Client: Which surface does this antibody Fv cover on its target, a DUF2277 family protein from Nocardia?

Target: MSRNITVLRGLEPPATEQEIYAAAQEYVRKVGGVSGLSSTTKPAFDKAVATIAAATTTLLAELPTRGLPPTTDSPLR

Starting design: VH: QITLKESGPTLVKPTQTLTLTCTFSGFSLSTSGVHVSWIRQPPGKALEWLALIFRGGKQSNNPSLKSRLTVTKDTSKNQVVLTMTNMDPVDTATYYCARVIGVFLMDYWGQGTLVTVSS VL: DIQMTQSPSSLSTSVGDRVTITCRASQGITFLVAWYQQKPGKAPKLLIYEASKLQSGVASRFSGSGSGTDFTFTISSLQPEDVATYFCQQYTYRPYTFGQGTKLEIK

Predicted complex (target, then binder):
Amino acid sequence: MSRNITVLRGLEPPATEQEIYAAAQEYVRKVGGVSGLSSTTKPAFDKAVATIAAATTTLLAELPTRGLPPTTDSPLR
Amino acid sequence: QITLKESGPTLVKPTQTLTLTCTFSGFSLSTSGVHVSWIRQPPGKALEWLALIFRGGKQSNNPSLKSRLTVTKDTSKNQVVLTMTNMDPVDTATYYCARVIGVFLMDYWGQGTLVTVSS
Amino acid sequence: DIQMTQSPSSLSTSVGDRVTITCRASQGITFLVAWYQQKPGKAPKLLIYEASKLQSGVASRFSGSGSGTDFTFTISSLQPEDVATYFCQQYTYRPYTFGQGTKLEIK
């Protein structure tokens, strides 16, 4: 279940870093098939999460302002 | 060659509003994935991050200064402007702008401009 | 806010010596740490990013390591031109925060 991957655009207040990170982490965990981190997998995992979170932050900052809030609240609210 | 240069007043009286301009050469503010940050350094103290303005014009400010800070940009002039209201002597610092890339890394900084807040 | 605690606050050593500076984050920040060199009256110059990656054009005697909360910056053989103040910075979570600096001098 991808509980932390929800629509963040248009939230009031705006999506937090924690919300964006949680979504990125869940995506990377699921797609990467990583259930536990080792000294060999953790660096790649952390880099992927940071990169995706940064891209998501930029996406949300560059998309036009949404007129209505999303119909599903973020799980971290 | 990538350069950034801060310009504006060097002396401001308490309660006045500070306006600083950062002018960029060697890259365009319209470049994908490029953002701009403002940072200050009080004499003898640690650097303090002030704000980030995204390529698209939205800003993210340090919460401790949020109500006092406005950052705007003029892509046609390749400039970013910091406005900081209600200046106080504790705001005396060297103010820097910096280019931000990737996972928000500040890779090139301006030379800085010292702003003194004094009656 | 994440506090970056840097030590030592000052260091005096000889040309050719190995220099080690540490930075500790008040909570886990993974690996997004930068190290800067700042000479009097000048802007900080980026040396290391992502805790251990050397910025283009920076001498190979500079290095960094660490993850989580504990980060180390090293100059393998101190040169006269390395006299400066050195800062760590975390850029994992906003507001981004800096260590208070280490002033490096030559005996």

Consultant: A mostly helical face. Small alanines and threonines, from A50 to A61, form its middle, with D46 and K47 at one end, E62 at the other and E17 on a neighbouring helix. Numbering is sequential along each chain, and binder residues are marked heavy-chain or light-chain. Every structure and effect here comes from computed predictions of the interface, not from measurement. Each variant is compared with the working design, the best so far, and only improvements are carried forward.

Client: Light-chain T30 rests against target D46. What is the expected affinity change for T30→D?

Consultant: A large predicted decrease, with no reliable binding pose. The likely cause is repulsion between the new carboxylate and D46.

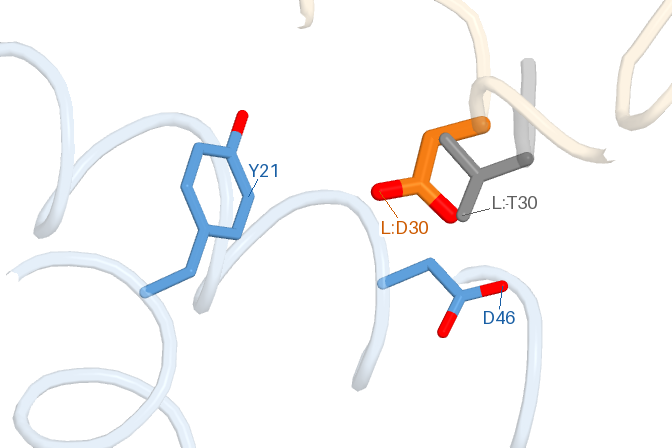
Light-chain T30→D near target Y21 and D46, with the old side chain gray, the new one orange and target residues blue. The close-ups each come from a single predicted structure, whose polar contacts are dashed; the discussion ignores those that don't recur across predictions.

Client: Heavy-chain H35 grazes target T58 and E62, and light-chain Y93 grazes E17. What's the verdict on heavy-chain H35→Y / light-chain Y93→R?

Consultant: Unfavorable: predicted binding is far weaker, and the model cannot place the antibody with confidence. Such faint original contacts don't explain the loss, and either substitution could be responsible.

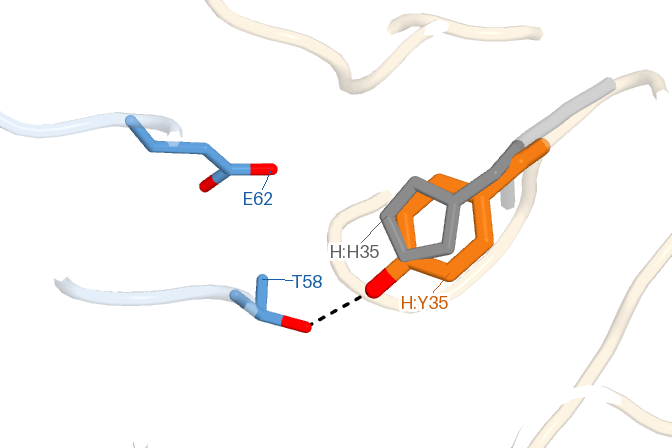
Heavy-chain H35→Y with target T58 and E62.

Client: Heavy-chain V103, in CDR-H3, sits on target A50 and A54. What does V103→W do to the interaction?

Consultant: It is predicted to loosen it greatly, leaving no dependable pose. Tryptophan is probably too bulky for a position so close to the helix.

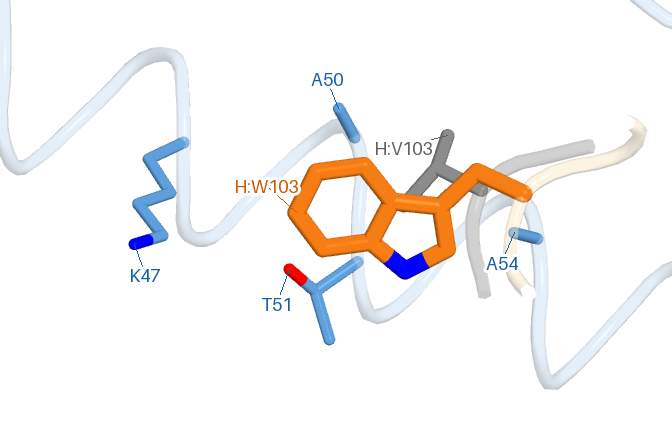
Heavy-chain V103→W with target K47, A50, T51 and A54.

Client: Heavy-chain R55 forms a salt bridge with target E62. How does R55→Y affect the favorability of binding?

Consultant: It is essentially unaffected in the prediction, so arginine stays. Tyrosine only brushes E62, which suggests that this salt bridge is dispensable.

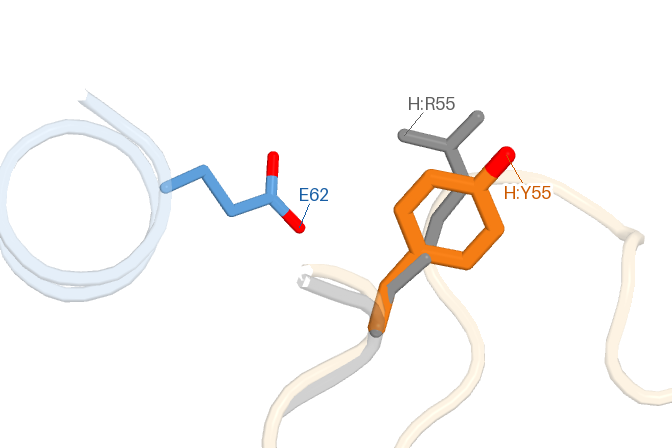
Heavy-chain R55→Y with target E62.

Client: Heavy-chain F104 lies on target A54 and T57, and light-chain F31 on D46, K47 and A50. What affinity change should I expect from heavy-chain F104→Q / light-chain F31→Q?

Consultant: A steep computed drop, with no trustworthy pose. Flexible, polar glutamines probably cannot replace the broad packing of two rings, though this pair doesn't show which ring matters more.

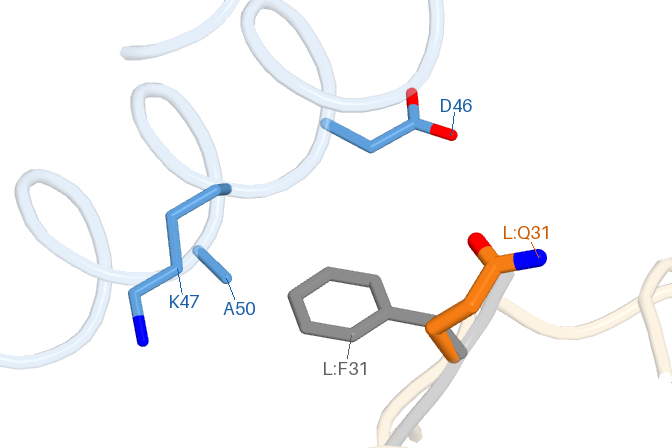
Light-chain F31→Q, laid onto the earlier design's pose, with target D46, K47 and A50.

Client: Heavy-chain K58 leans on target A61 and hydrogen-bonds to the backbone of L63. What's the binding verdict on K58→H?

Consultant: Much weaker predicted binding, and the docking becomes uncertain. Lysine can extend a charged amine to backbone carbonyls where the helix ends. Histidine, shorter and mostly neutral, presumably cannot do the same job.

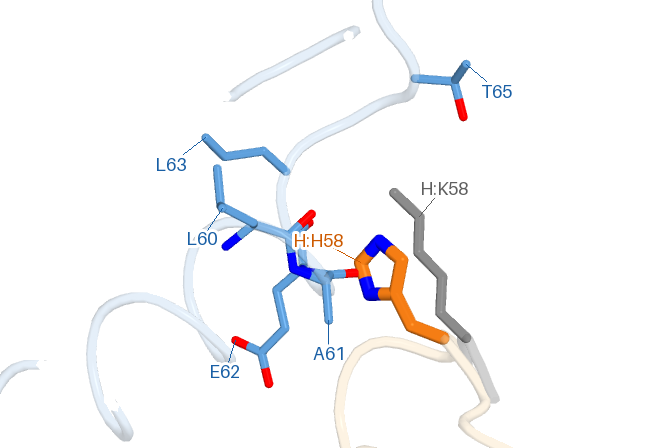
Heavy-chain K58→H, laid onto the earlier design's pose, with target L60, A61, E62, L63 and T65.

Client: Light-chain Y93, in CDR-L3, has just that faint contact with target E17. Tell me what Y93→F does to the interaction.

Consultant: It tightens the modelled interaction and enters the working design. Phenylalanine lightly touches E17 and Q18, too small a difference to explain the gain. The site may simply prefer a ring without the hydroxyl.

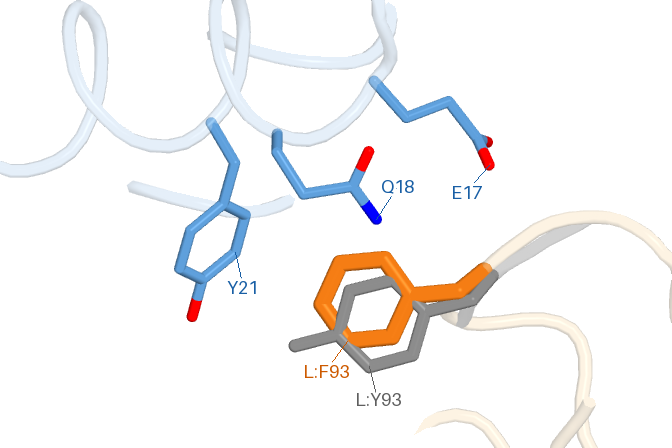
Light-chain Y93→F with target E17, Q18 and Y21.

Client: Heavy-chain H35 skims target T58 and E62, while light-chain F93 skims E17 and Q18. How does binding favorability respond to heavy-chain H35→A / light-chain F93→M?

Consultant: It goes far down in the prediction, and no convincing pose remains. Removing both rings might leave the loops poorly supported, but the two effects can't be separated.

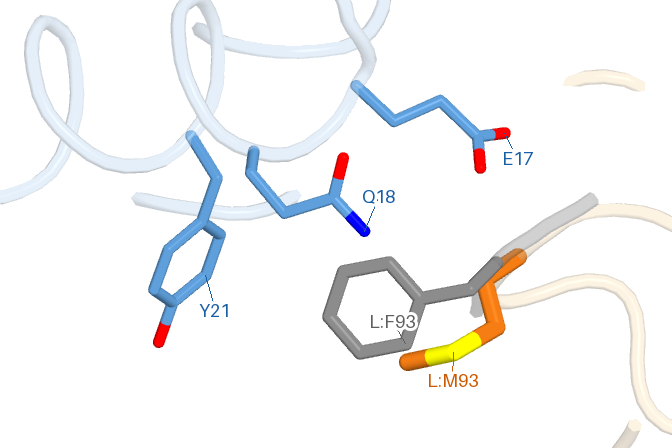
Light-chain F93→M with target E17, Q18 and Y21.

Client: Heavy-chain F54 covers target T57 and A61, and light-chain E50 forms a salt bridge with K47. What is the expected affinity change for heavy-chain F54→Q / light-chain E50→K?

Consultant: A large decrease is expected, with the antibody's placement unresolved. One substitution removes aromatic packing and the other faces K47 with a like charge. Either could account for it.

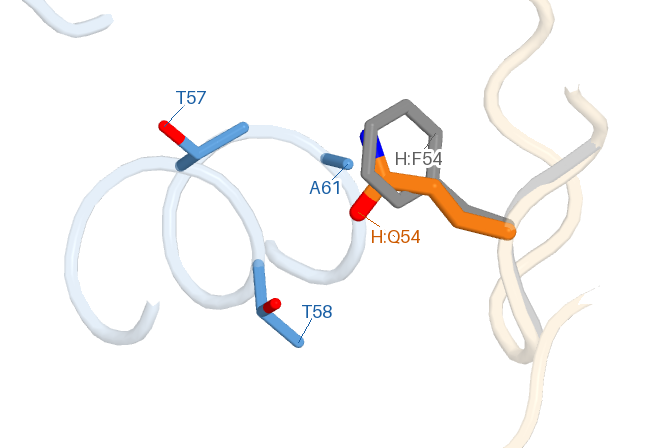
Heavy-chain F54→Q, laid onto the earlier design's pose, with target T57, T58 and A61.

Client: Heavy-chain F104 presses on target A54 and T57, and light-chain T92 just reaches E17. What's the verdict on heavy-chain F104→Y / light-chain T92→S?

Consultant: Unfavorable: weaker predicted binding. Yet tyrosine keeps the packing and adds hydrogen bonds to T58 and to the backbone of A54 and T58. Serine still grazes E17, and light-chain F93 now packs against that residue. These contacts don't explain the loss. Burying a hydroxyl may cost more than its bonds repay, or serine may support its loop less well.

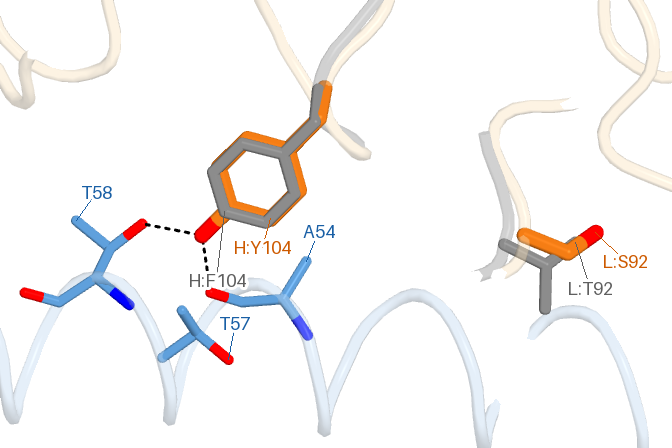
Heavy-chain F104→Y / light-chain T92→S with target A54, T57 and T58.

Client: Light-chain E50 pairs with target K47. What does E50→N alone do to the interaction?

Consultant: It loosens the predicted interaction severely, and no pose is credible. Asparagine is shorter and uncharged, so the lost salt bridge is the likely cause.

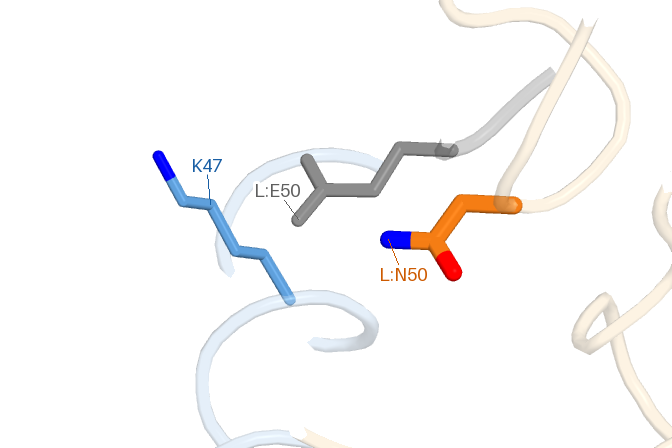
Light-chain E50→N with target K47.

Client: Heavy-chain H35 makes only marginal contact with target T58 and E62. How is the favorability of binding affected by H35→L?

Consultant: It is predicted to go up, and leucine joins the working design. It has no stable target contact itself, but its neighbours engage E62: heavy-chain S32 and the backbone of heavy-chain G33 form hydrogen bonds, and heavy-chain R55 adds packing. Leucine probably acts indirectly, by settling CDR-H1 against the target.

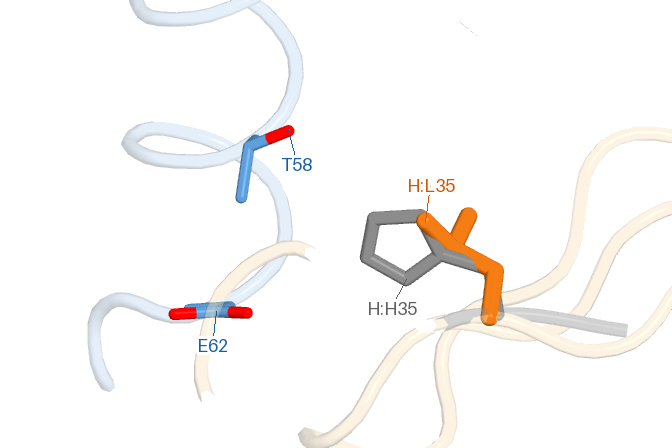
Heavy-chain H35→L with target T58 and E62.

Client: Heavy-chain V103 contacts target A50 and A54, while light-chain T92 hardly meets E17. What affinity change is expected for heavy-chain V103→L / light-chain T92→F?

Consultant: A predicted increase, and both are carried forward. Leucine lies against K47 and A50, and the new phenylalanine against target Y21. Light-chain F93 gains packing with E17, Q18 and Y21, although heavy-chain F54 loses contact with T58. An aromatic cluster around Y21 is a plausible reason, but neither substitution can take sole credit.

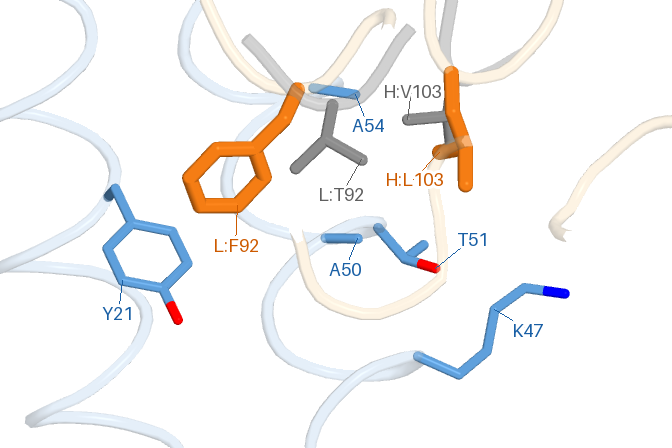
Heavy-chain V103→L / light-chain T92→F with target Y21, K47, A50, T51 and A54.

Client: Light-chain K53 holds a positive charge near target K47. What's the binding verdict on K53→Q?

Consultant: Indifferent: no real predicted change, so lysine stays. Glutamine makes no lasting target contact, and heavy-chain K58 loses its bond to the L63 backbone. The repulsion may be mild, or its relief may be offset by that loss.

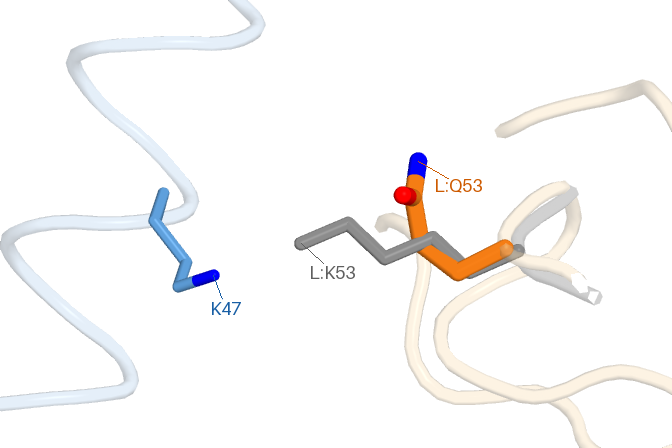
Light-chain K53→Q with target K47.

Client: Heavy-chain F104 rests on target A54 and T57, and light-chain F92 on Y21. What does heavy-chain F104→L / light-chain F92→T do to the interaction?

Consultant: It loosens the modelled interaction greatly. Leucine only brushes T57, and threonine skims E17 and Y21. Heavy-chain L103 picks up T51, but heavy-chain K58 loses its L63 bond and light-chain F93 its Q18 packing. The smaller side chains probably leave both patches poorly covered, though each one's share is unknown.

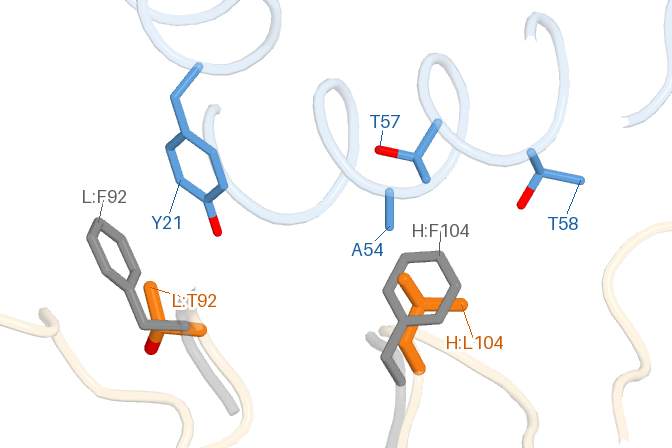
Heavy-chain F104→L / light-chain F92→T with target Y21, A54, T57 and T58.

Client: Light-chain E50 still bridges to target K47. How does E50→Y affect binding favorability?

Consultant: It goes down in the prediction. Tyrosine finds no consistent target contact, heavy-chain K58 loses its L63 bond, and light-chain K53 is no longer near K47. As with asparagine, the missing negative charge is the likely problem.

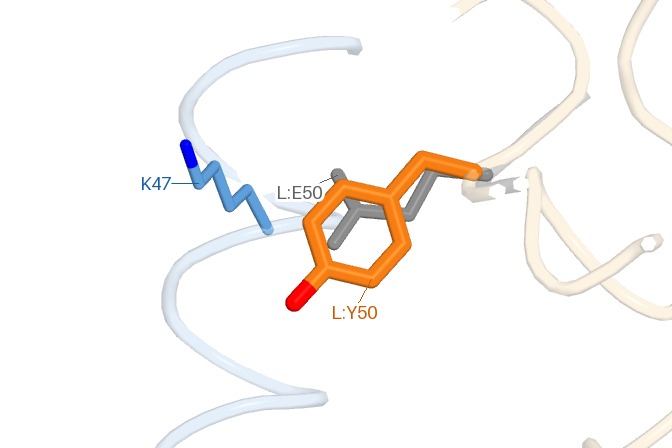
Light-chain E50→Y with target K47.

Client: Light-chain F31 spans target D46, K47 and A50. What is the expected affinity change for F31→R?

Consultant: A large predicted decrease, without a settled pose. Arginine could in principle pair with D46, but it sacrifices the ring and brings positive charge beside K47, which probably matters more.

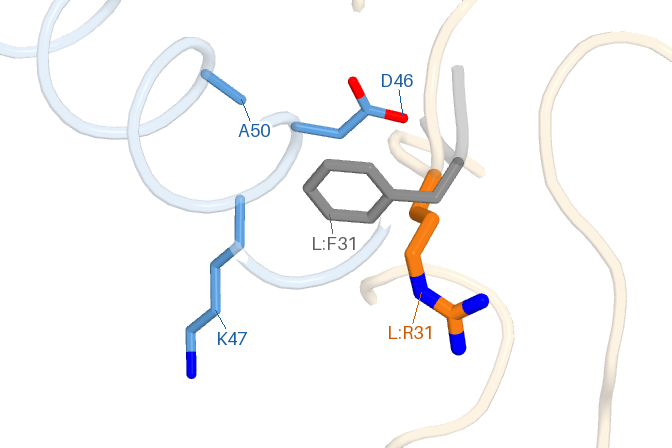
Light-chain F31→R with target D46, K47 and A50.

Client: Heavy-chain L103 sits against target K47 and A50. What's the verdict on L103→M?

Consultant: No real change in predicted binding, so leucine stays. Methionine keeps those contacts and also reaches T51 and A54. Ordering its more flexible side chain may cancel the benefit of the wider contact.

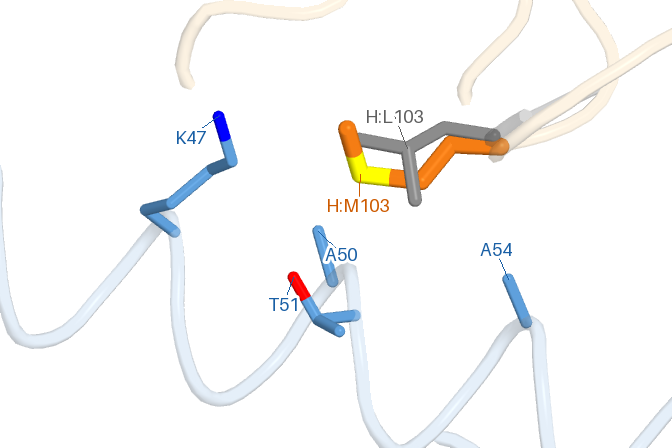
Heavy-chain L103→M with target K47, A50, T51 and A54.

Client: Where does that leave the working design?

Consultant: The best overall carries heavy-chain H35→L / V103→L and light-chain T92→F / Y93→F. Its interface is confidently modelled, and its predicted binding is far better than the starting design's.

Final design: VH: QITLKESGPTLVKPTQTLTLTCTFSGFSLSTSGVLVSWIRQPPGKALEWLALIFRGGKQSNNPSLKSRLTVTKDTSKNQVVLTMTNMDPVDTATYYCARVIGLFLMDYWGQGTLVTVSS VL: DIQMTQSPSSLSTSVGDRVTITCRASQGITFLVAWYQQKPGKAPKLLIYEASKLQSGVASRFSGSGSGTDFTFTISSLQPEDVATYFCQQYFFRPYTFGQGTKLEIK

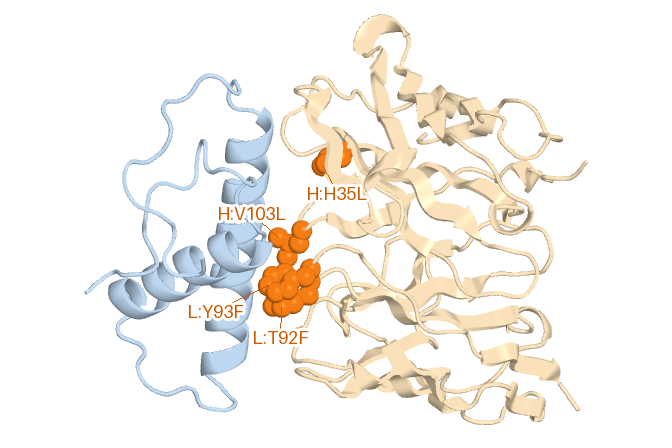
The whole final complex, with the target pale blue, the binder pale orange and side chains that differ from the start as orange spheres.

Client: What does this target want from a binder?

Consultant: The predictions favor nonpolar packing along the helical face, with polar anchors at its ends. They keep phenylalanine at light-chain 31 and heavy-chain 54 and 104, although the evidence for the heavy-chain rings comes from paired substitutions. Heavy-chain 103 suits a medium hydrophobic side chain such as leucine or methionine. Phenylalanines at light-chain 92 and 93 cover the patch around target Y21, beside an untested salt bridge from light-chain R94 to E17.

At the ends, they favor light-chain E50 opposite target K47, heavy-chain K58 reaching the backbone of target L60 and L63, and leucine at heavy-chain 35, which seems to help its loop meet E62. Heavy-chain 55 and light-chain 53 look more tolerant.

They argue against an acid at light-chain 30 beside D46, arginine at light-chain 31, losing the negative charge at light-chain 50, histidine at heavy-chain 58 and the bulk of tryptophan at heavy-chain 103. Added contacts alone do not ensure stronger predicted binding.